Mutating a minibinder against a Rieske domain-containing protein

The starting design was a helical minibinder of 87 residues, modelled against the end helix and nearby loops of a Rieske domain-containing protein from unclassified Gammaproteobacteria. All structures and binding outcomes here were computed, and none was checked by experiment.

Target sequence: MLNKDTTNGFIHLCSIEEISDPGSKEFSWEGMSWPMSFFVVRSGYSVYGYLNSCPHAGHPLNLQKDDFLTNDYSLIQCQSHGARFKISNGLCVFGPCVGAVLQSIPLGEVNGKISVEISDLKKAFNALI

Starting design: DILDYYFKEFGLDKYLSEEDKKELKEIFKHLELDDKMEILKLLSEYAKQGDEKGAREFFNKIRDAYKKYGKDVQEAVEKLIEEWKNR

Predicted structure:
């Protein structure tokens, strides 16, 4: 039995209630030869998606699963060199790559269920390589 | 950038010079995502096997195709990928 997301090229990620407010959650899609790591940040009832690649050096932002925010939850943080990014647009505002921007991924939300189109994931990844 | 991260993670930085990496990044600008990923996969397979000669030969063929075709390199690269998958 296929659900609507599989038939339409959508990946169901989670319900918004599964993410702390504010909070973040990591995801991986393996539909290509390589796993694609990305994450979602919740702030209120807004959710924002980004590829898990720091513009400073390309590595993942997080050293621990789901851990993408500063201790006060006000910014996205890369844990390797301390770059910090605005939650709502991914703009680096502190650290070694001020002015660089995280690669965003459009998210869908229907009845509190967060999803992503596979074509949007591919487009975001292709823009980095 | 993410390609530099992949080069390191897949062991390619010991087979590709910094100039080789720059050339591959330039070539990637003219390729579809699927072909970029196939190139990385083939190169990483050579790196896993410790096969520097195989990695170098494949890279050189890609570079030569780009030198010949420039921005129109996509079809030539697709043929090379298919040829190397069958070796």
């Amino acid at each position: 039995m296929l659900n609507k997301d599989t038939t339409n090229g959508f990946i169901h990620l989670c319900s918004i209630e599964e993410i702390s407010d504010p909070g973040s959650k990591e995801f991986s899609w393996e539909g290509m030869s390589w796993p694609m790591s990305f994450f979602v940040v919740r702030s209120g009832y807004s959710v924002y998606g980004y590829l898990n690649s720091c513009p400073h050096a390309g590595h993942p932002l997080n050293l621990q699963k789901d851990d993408f925010l500063t201790n006060d939850y006000s910014l996205i943080q890369c844990q390797s060199h301390g770059a910090r990014f605005k939650i709502s647009n991914g703009l680096c505002v502190f650290g070694p790559c001020v002015g660089a921007v995280l690669q965003s991924i459009p998210l869908g939300e229907v009845n509190g269920k967060i999803s992503v189109e596979i074509s949007d994931l591919k487009k975001a990844f292709n823009a980095l390589i | 950038d993410i390609l530099d991260y992949y080069f390191k993670e897949f062991g390619l930085d010991k087979y590709l010079s910094e100039e080789d990496k720059k050339e591959l990044k330039e070539i990637f600008k003219h390729l579809e995502l699927d072909d970029k990923m196939e190139i990385l996969k083939l190169l990483s397979e050579y790196a896993k096997q410790g096969d520097e000669k195989g990695a170098r030969e494949f890279f050189n063929k890609i570079r030569d195709a780009y030198k010949k075709y420039g921005k129109d390199v996509q079809e030539a690269v697709e043929k090379l990928i298919e040829e190397w998958k069958n070796r």

Binder helices 1 and 3 formed the interface. On helix 1, Ile2 lay against target Phe125, Leu128 and Ile129, and Leu3 also met target Ile129. Binder Tyr5 rested on the target loop of Gly58, His59 and Pro60, while binder Tyr6 and Phe10 touched target Phe125 and Trp34, respectively. On helix 3, Leu33 sat among target Met32, Lys122, Phe125, Asn126 and Ile129. Binder Lys36 hydrogen-bonded to target Asn126 and leaned on Ile129, and binder Met37 spanned target Trp34 and Phe125.

Each mutant was made from, and compared with, the best design up to that point, called the parent sequence.

1. According to the prediction, D34T with M37Y made the binder far worse at holding the target. On binder helix 3, Asp34 had only grazed target Met32, whereas Met37 had fitted against target Trp34 and Phe125. The mutant could not be placed reliably, so its contacts were unknown. A rigid tyrosine may have been too bulky between those aromatic rings, but the threonine could also have contributed.

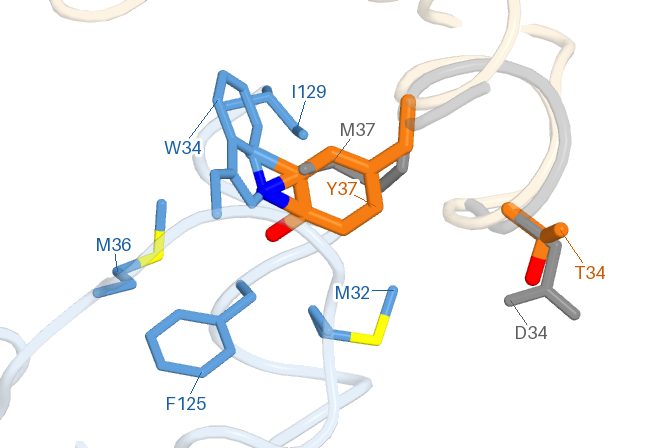
Binder mutations M37Y and D34T are shown with old side chains in gray, new ones in orange, and target residues including Met32, Trp34 and Phe125 in blue. Each close-up shows one of several predicted models, with close polar atoms joined by dashes; only those that persist from model to model count as bonds in the text.

2. I'd call K22R with D34E a predicted winner for binding the target. Binder position 22, on helix 2, made no lasting target contact with either side chain. Binder Glu34, one carbon longer than aspartate, settled against target Met32 and formed a salt bridge with target Lys122. Binder Lys41 also came to rest on target Trp34. The longer reach of glutamate was a plausible explanation, although neither mutation was tested alone. Both were carried forward.

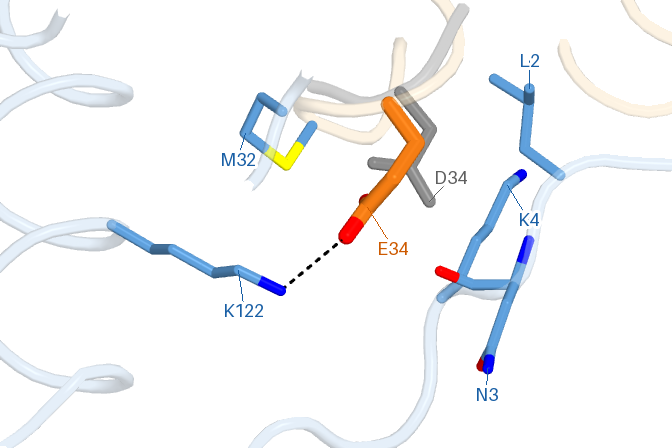
Binder mutation D34E is shown near target Lys4, Met32 and Lys122.

3. The next mutant modelled was L3M with F28Y, and it appeared to enhance binding. Binder Met3 lay against target Ile129 as leucine had, and binder Tyr28, on helix 2, brushed that residue as lightly as phenylalanine had. Methionine is more flexible and tyrosine adds a hydroxyl, but the contacts did not explain the gain. Both mutations joined the parent sequence.

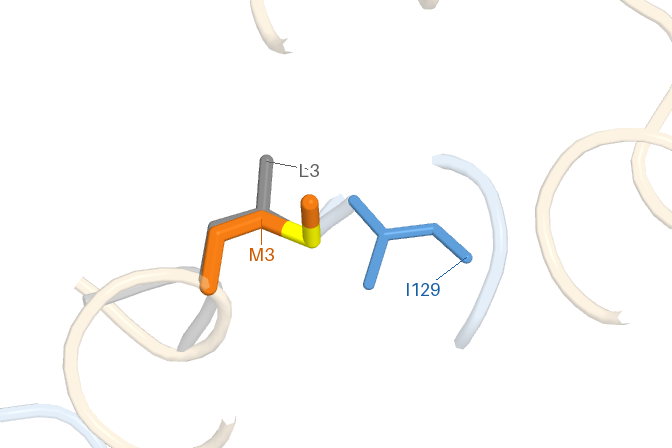
Binder mutation L3M is shown beside target Ile129.

4. For the M3W and K36W mutant, predicted affinity fell far below that of the parent sequence. Binder Trp3 still touched target Ile129. Binder Trp36 spread over target Trp34, Phe125 and Ile129 but gave up the lysine's hydrogen bond to target Asn126. Although binder Tyr28 gained a hydrogen bond to the backbone of target Ile129, binder Leu33 lost contact with that residue, and binder Tyr6 lost a hydrogen bond it had by then made to target Trp34. Two large rings may have crowded their neighbours out of place.

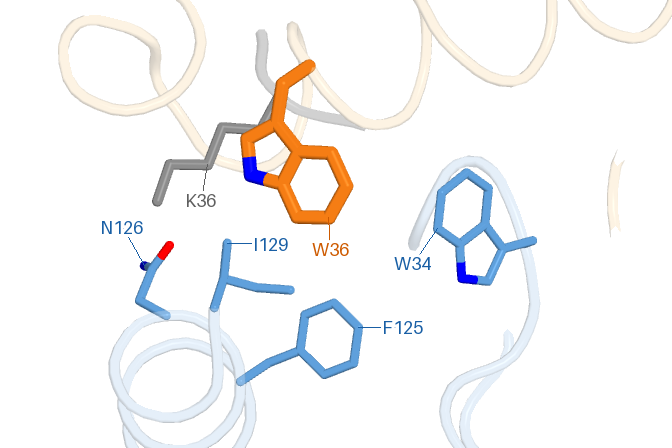
Binder mutation K36W is shown with target Trp34, Phe125, Asn126 and Ile129.

5. The thing to know about Y5L with K36I is that it greatly weakened the predicted interaction. Binder Tyr5 had covered target Gly58, His59 and Pro60, and binder Lys36 had engaged target Asn126 and Ile129. No dependable arrangement emerged for the mutant. Leucine lacks a flat ring to lay on a loop, and an isoleucine side chain cannot hydrogen-bond, so either loss might have mattered.

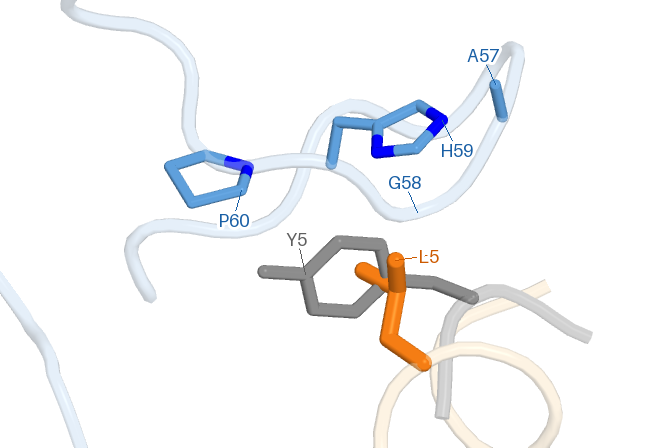
Binder mutation Y5L is shown with target Gly58, His59 and Pro60.

6. According to the prediction, Y6H with L40V left the binder much less able to hold the target. Binder Tyr6 had hydrogen-bonded to target Trp34 while touching both Trp34 and Phe125. Histidine kept the bond and the contact with Trp34 but no longer reached Phe125. On binder helix 3, Val40 touched target Trp34 as leucine had. Shrinking both side chains probably loosened the fit around the target's rings, even with the hydrogen bond intact.

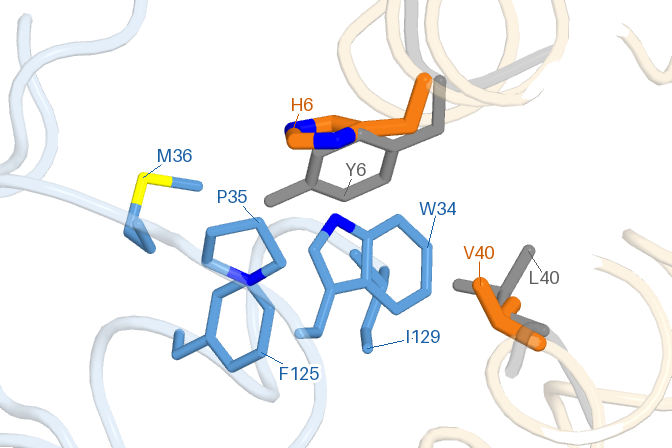
Binder mutations Y6H and L40V are shown near target Trp34 and Phe125.

7. I'd call Y5V with E34T a heavy loser for predicted binding. Binder Val5 still met target Gly58 and His59 but fell short of Pro60. Binder Thr34 lost the salt bridge to target Lys122 and only skimmed Met32. Elsewhere, binder Ile2 left target Ile129, and binder Lys36 gained a hydrogen bond to the backbone of target Asn126. Both short, branched replacements seemed to lack reach, though their effects could not be separated.

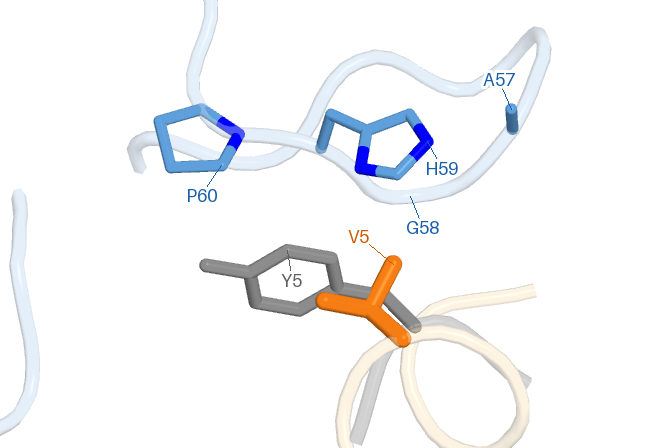
Binder mutation Y5V is shown against target Ala57, Gly58, His59 and Pro60.

8. Here I2M was modelled alone, and it appeared to impair binding. In the parent sequence, binder Ile2 touched target Leu128 and Ile129. Methionine kept those partners and added target Ser53 and Phe125, so the contacts gave no obvious reason for the decline. Perhaps the stiffer isoleucine fitted at less cost than a flexible chain that had to be held still.

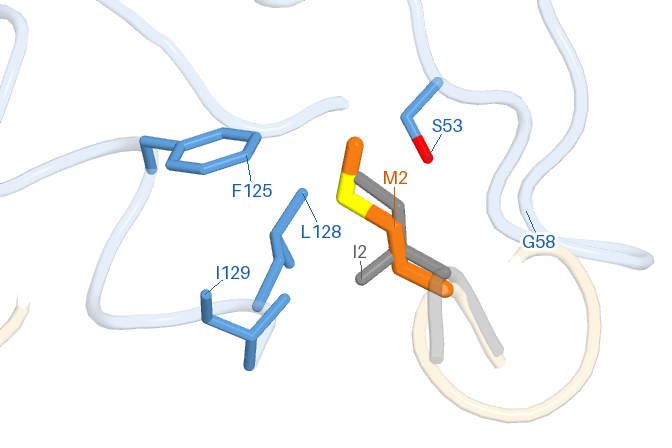
Binder mutation I2M is shown among target Ser53, Phe125, Leu128 and Ile129.

9. For the L33Y and E34L mutant, computed affinity dropped steeply relative to the parent sequence. Binder Leu33 had nestled between target Met32 and the target's end helix, with binder Glu34 alongside, paired to target Lys122. The mutant had no trustworthy bound structure. Tyrosine may have overfilled the leucine's space, and leucine at position 34 removed the charge needed for the salt bridge.

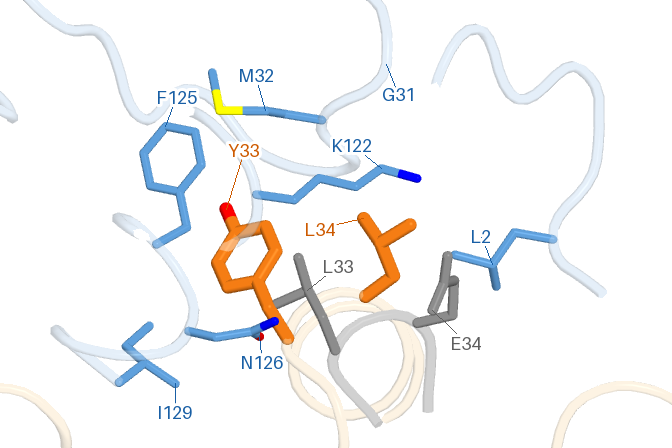
Binder mutations L33Y and E34L are shown with target Met32, Lys122, Phe125 and Asn126.

10. The thing to know about L33M is that it sharply weakened the modelled interaction. Binder Met33 retained target Met32, Lys122 and Asn126 and reached Met36, but let go of Phe125 and Ile129. The hydrogen bond from binder Tyr6 to target Trp34 also disappeared. Because the two side chains are similar in size and both nonpolar, this single mutation suggested that leucine's branched shape mattered.

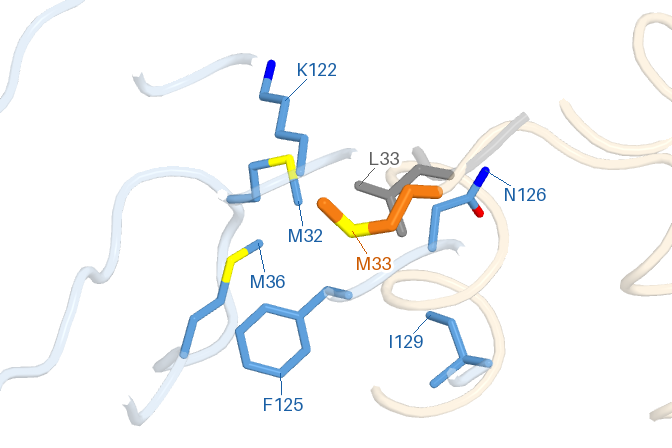
Binder mutation L33M is shown among target Met32, Met36, Lys122, Phe125 and Ile129.

11. According to the prediction, L40Y made the binder worse at holding the target. Binder Leu40 had rested on target Trp34, but tyrosine left that ring and made only glancing contact with target Ile129. Binder Tyr6 lost its hydrogen bond to target Trp34 and picked up Ile129, while binder Lys36 gained a bond to the backbone of target Asn126. The new contacts apparently did not repay the disturbance around the tryptophan.

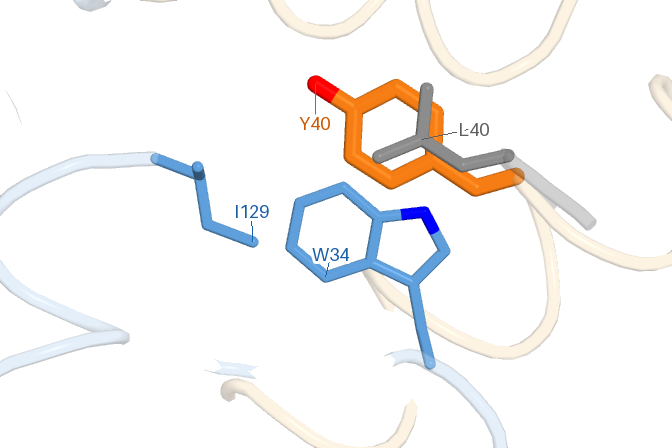
Binder mutation L40Y is shown with target Trp34 and Ile129.

12. I'd call L33M with E34M a loser by a wide margin for predicted binding. The parent's contacts from these positions to target Met32 and the end helix could not be followed, because the mutant's placement was too uncertain. L33M had already done badly alone and might have been enough to explain the result. An uncharged methionine at binder position 34 did not rescue it.

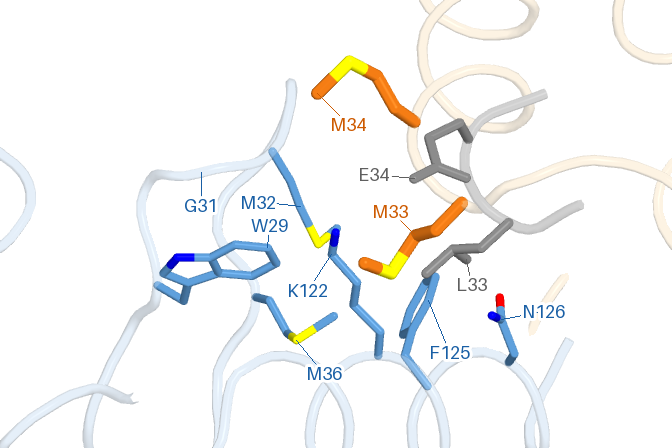
Binder mutations L33M and E34M are shown near target Met32, Lys122, Phe125 and Asn126.

13. This mutant combined M3L with Y6L, and in the model it appeared to impair binding. Restoring leucine at binder position 3 preserved the contact with target Ile129. Binder Leu6 still touched target Trp34 but could not hydrogen-bond to it and no longer met Phe125. Binder Glu9 gained contact with target Trp34 as binder Leu40 lost it. Losing the tyrosine was a likely cause, although the reversion may have shared the blame.

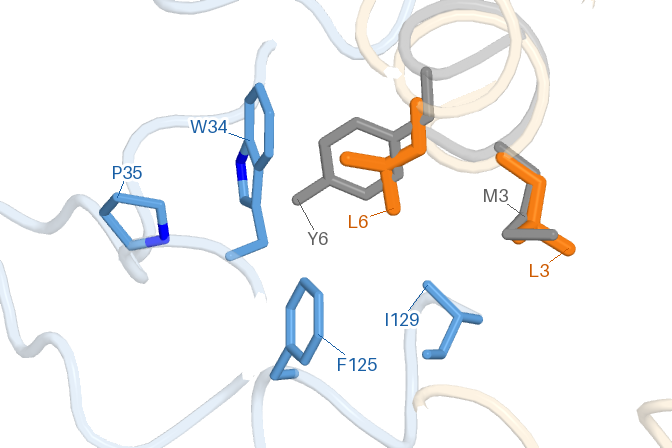
Binder mutations Y6L and M3L are shown with target Trp34, Phe125 and Ile129.

14. For the M37I mutant, predicted affinity rose above that of the parent sequence. Binder Ile37 touched target Met32, Trp34 and Phe125, just as methionine had in the parent. The gain came even though binder Ile2 lost contact with target Ile129 and binder Glu34 lost its salt bridge to target Lys122. The contacts alone did not account for it, but a compact, less flexible side chain may have suited this nonpolar patch better. M37I was carried forward.

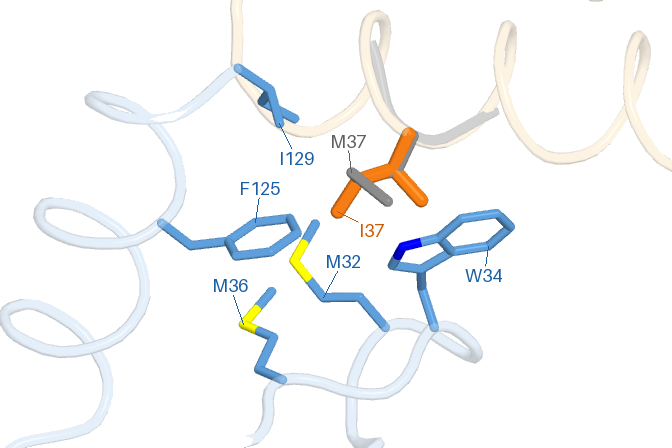
Binder mutation M37I is shown among target Met32, Trp34 and Phe125.

15. The thing to know about L40E with E82D is that it weakened the computed interaction. Binder position 82, on helix 5, had no stable target contact before or after. Binder Glu40 stayed on target Trp34 and also reached Ile129. Binder Ile2 traded target Ser53 for Phe125 and Ile129, and binder Leu33 slipped off target Ile129. Placing a charge against nonpolar side chains was a plausible penalty, though L40E was not tested separately.

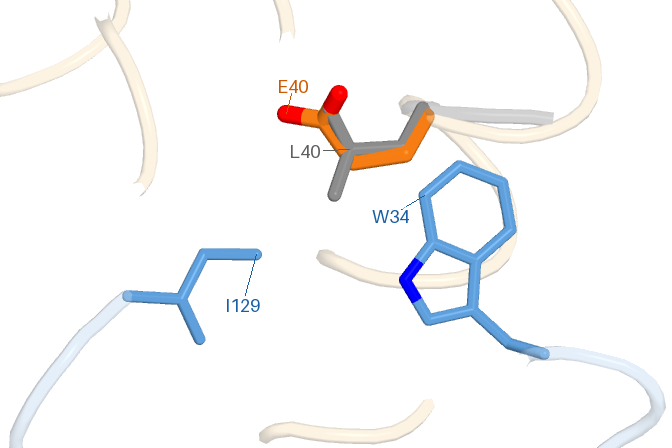
Binder mutation L40E is shown beside target Trp34 and Ile129.

16. According to the prediction, D35F made the binder about as good at holding the target as before. Although binder position 35 lay on helix 3 between interface residues, neither aspartate nor phenylalanine engaged the target consistently, which probably explained the tolerance. Binder Glu34 lost its contact with target Met32 at no evident cost. The mutation was not kept.

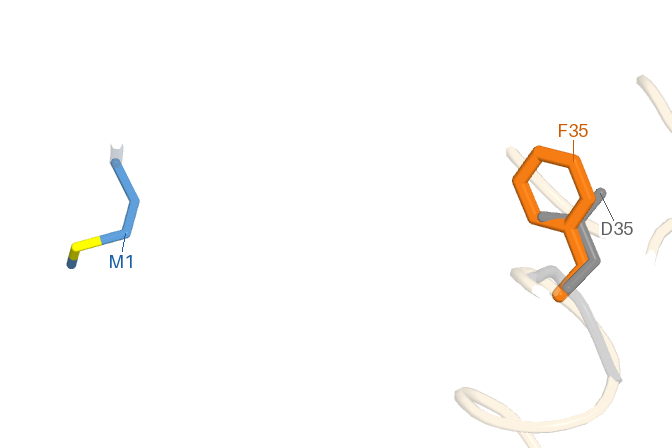
Binder mutation D35F is shown with target Met1.

17. I'd call Y6L with K41E a severe loser for modelled binding. Binder Leu6 touched target Trp34 and Pro35, but again lacked the tyrosine's hydrogen bond and its contact with target Phe125. Binder Glu41 hydrogen-bonded to target Ser33, whereas lysine had lain along Trp34. Binder Ile2 exchanged target Ser53 for Met36 and Ile129, and binder Glu34 regained its salt bridge to target Lys122. These additions seemingly could not offset poorer coverage of the target's rings, to which both mutations may have contributed.

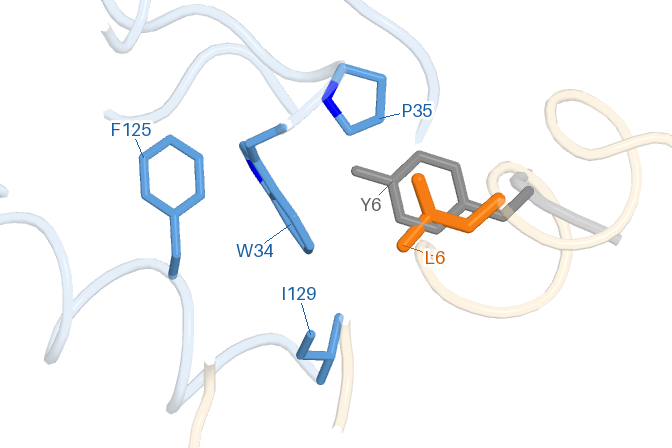
Binder mutation Y6L is shown near target Trp34, Pro35 and Phe125.

18. Here M3Q with I37A was modelled, and it appeared to impair binding greatly. Binder Met3 had covered target Ile129, and binder Ile37 had bridged target Met32, Trp34 and Phe125. No convincing complex was obtained for the mutant. Alanine probably left a hollow in that nonpolar patch, and polar glutamine may have been a poorer partner for the target isoleucine. The parent sequence was retained.

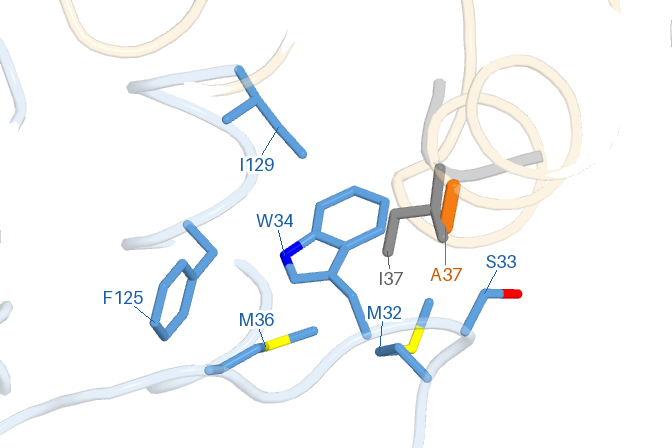
Binder mutation I37A is shown with target Met32, Trp34 and Phe125.

The best design overall was mutant 14, which carried L3M, K22R, F28Y, D34E and M37I. It was predicted to bind far better than the starting design, and its interface was modelled with confidence. In that complex, binder Tyr28 rested on target Ile129, binder Glu34 lay against target Lys4 and Met32, and binder Glu78 on helix 5 formed a salt bridge with target Lys4.

Final design: DIMDYYFKEFGLDKYLSEEDKRELKEIYKHLELEDKIEILKLLSEYAKQGDEKGAREFFNKIRDAYKKYGKDVQEAVEKLIEEWKNR

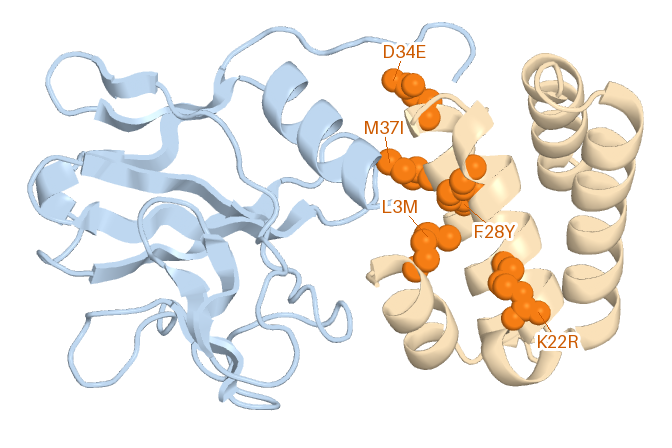
The whole final complex is shown with the target in pale blue, the binder in pale orange, and side chains that differ from the start as orange spheres.

For this target, the predictions favored closely fitted, mostly nonpolar side chains around its Met32, Trp34, Phe125 and Ile129. The clearest preferences came from single binder mutations: leucine over methionine at 33, isoleucine over methionine at 2 and 37, and leucine over tyrosine at 40.

Paired mutations gave less certain support to the other binder positions. They favored Tyr6, whose ring and hydroxyl suited target Trp34 and Phe125, and Tyr5 across the target loop from Gly58 to Pro60. They also favored keeping binder Lys36 to hydrogen-bond with target Asn126 and binder Lys41 to lie along target Trp34, with binder Met3 and Tyr28 beside target Ile129. Glutamate was favored at binder position 34, although its salt bridge to target Lys122 was dispensable.

The predictions argued against crowding binder positions 33, 36, 37 and 40 with aromatic rings, shrinking the side chains at 5, 6 and 37, or putting acidic residues at 40 and 41. Extra contacts did not reliably improve predicted binding, particularly when they came with a disturbed fit around target Trp34.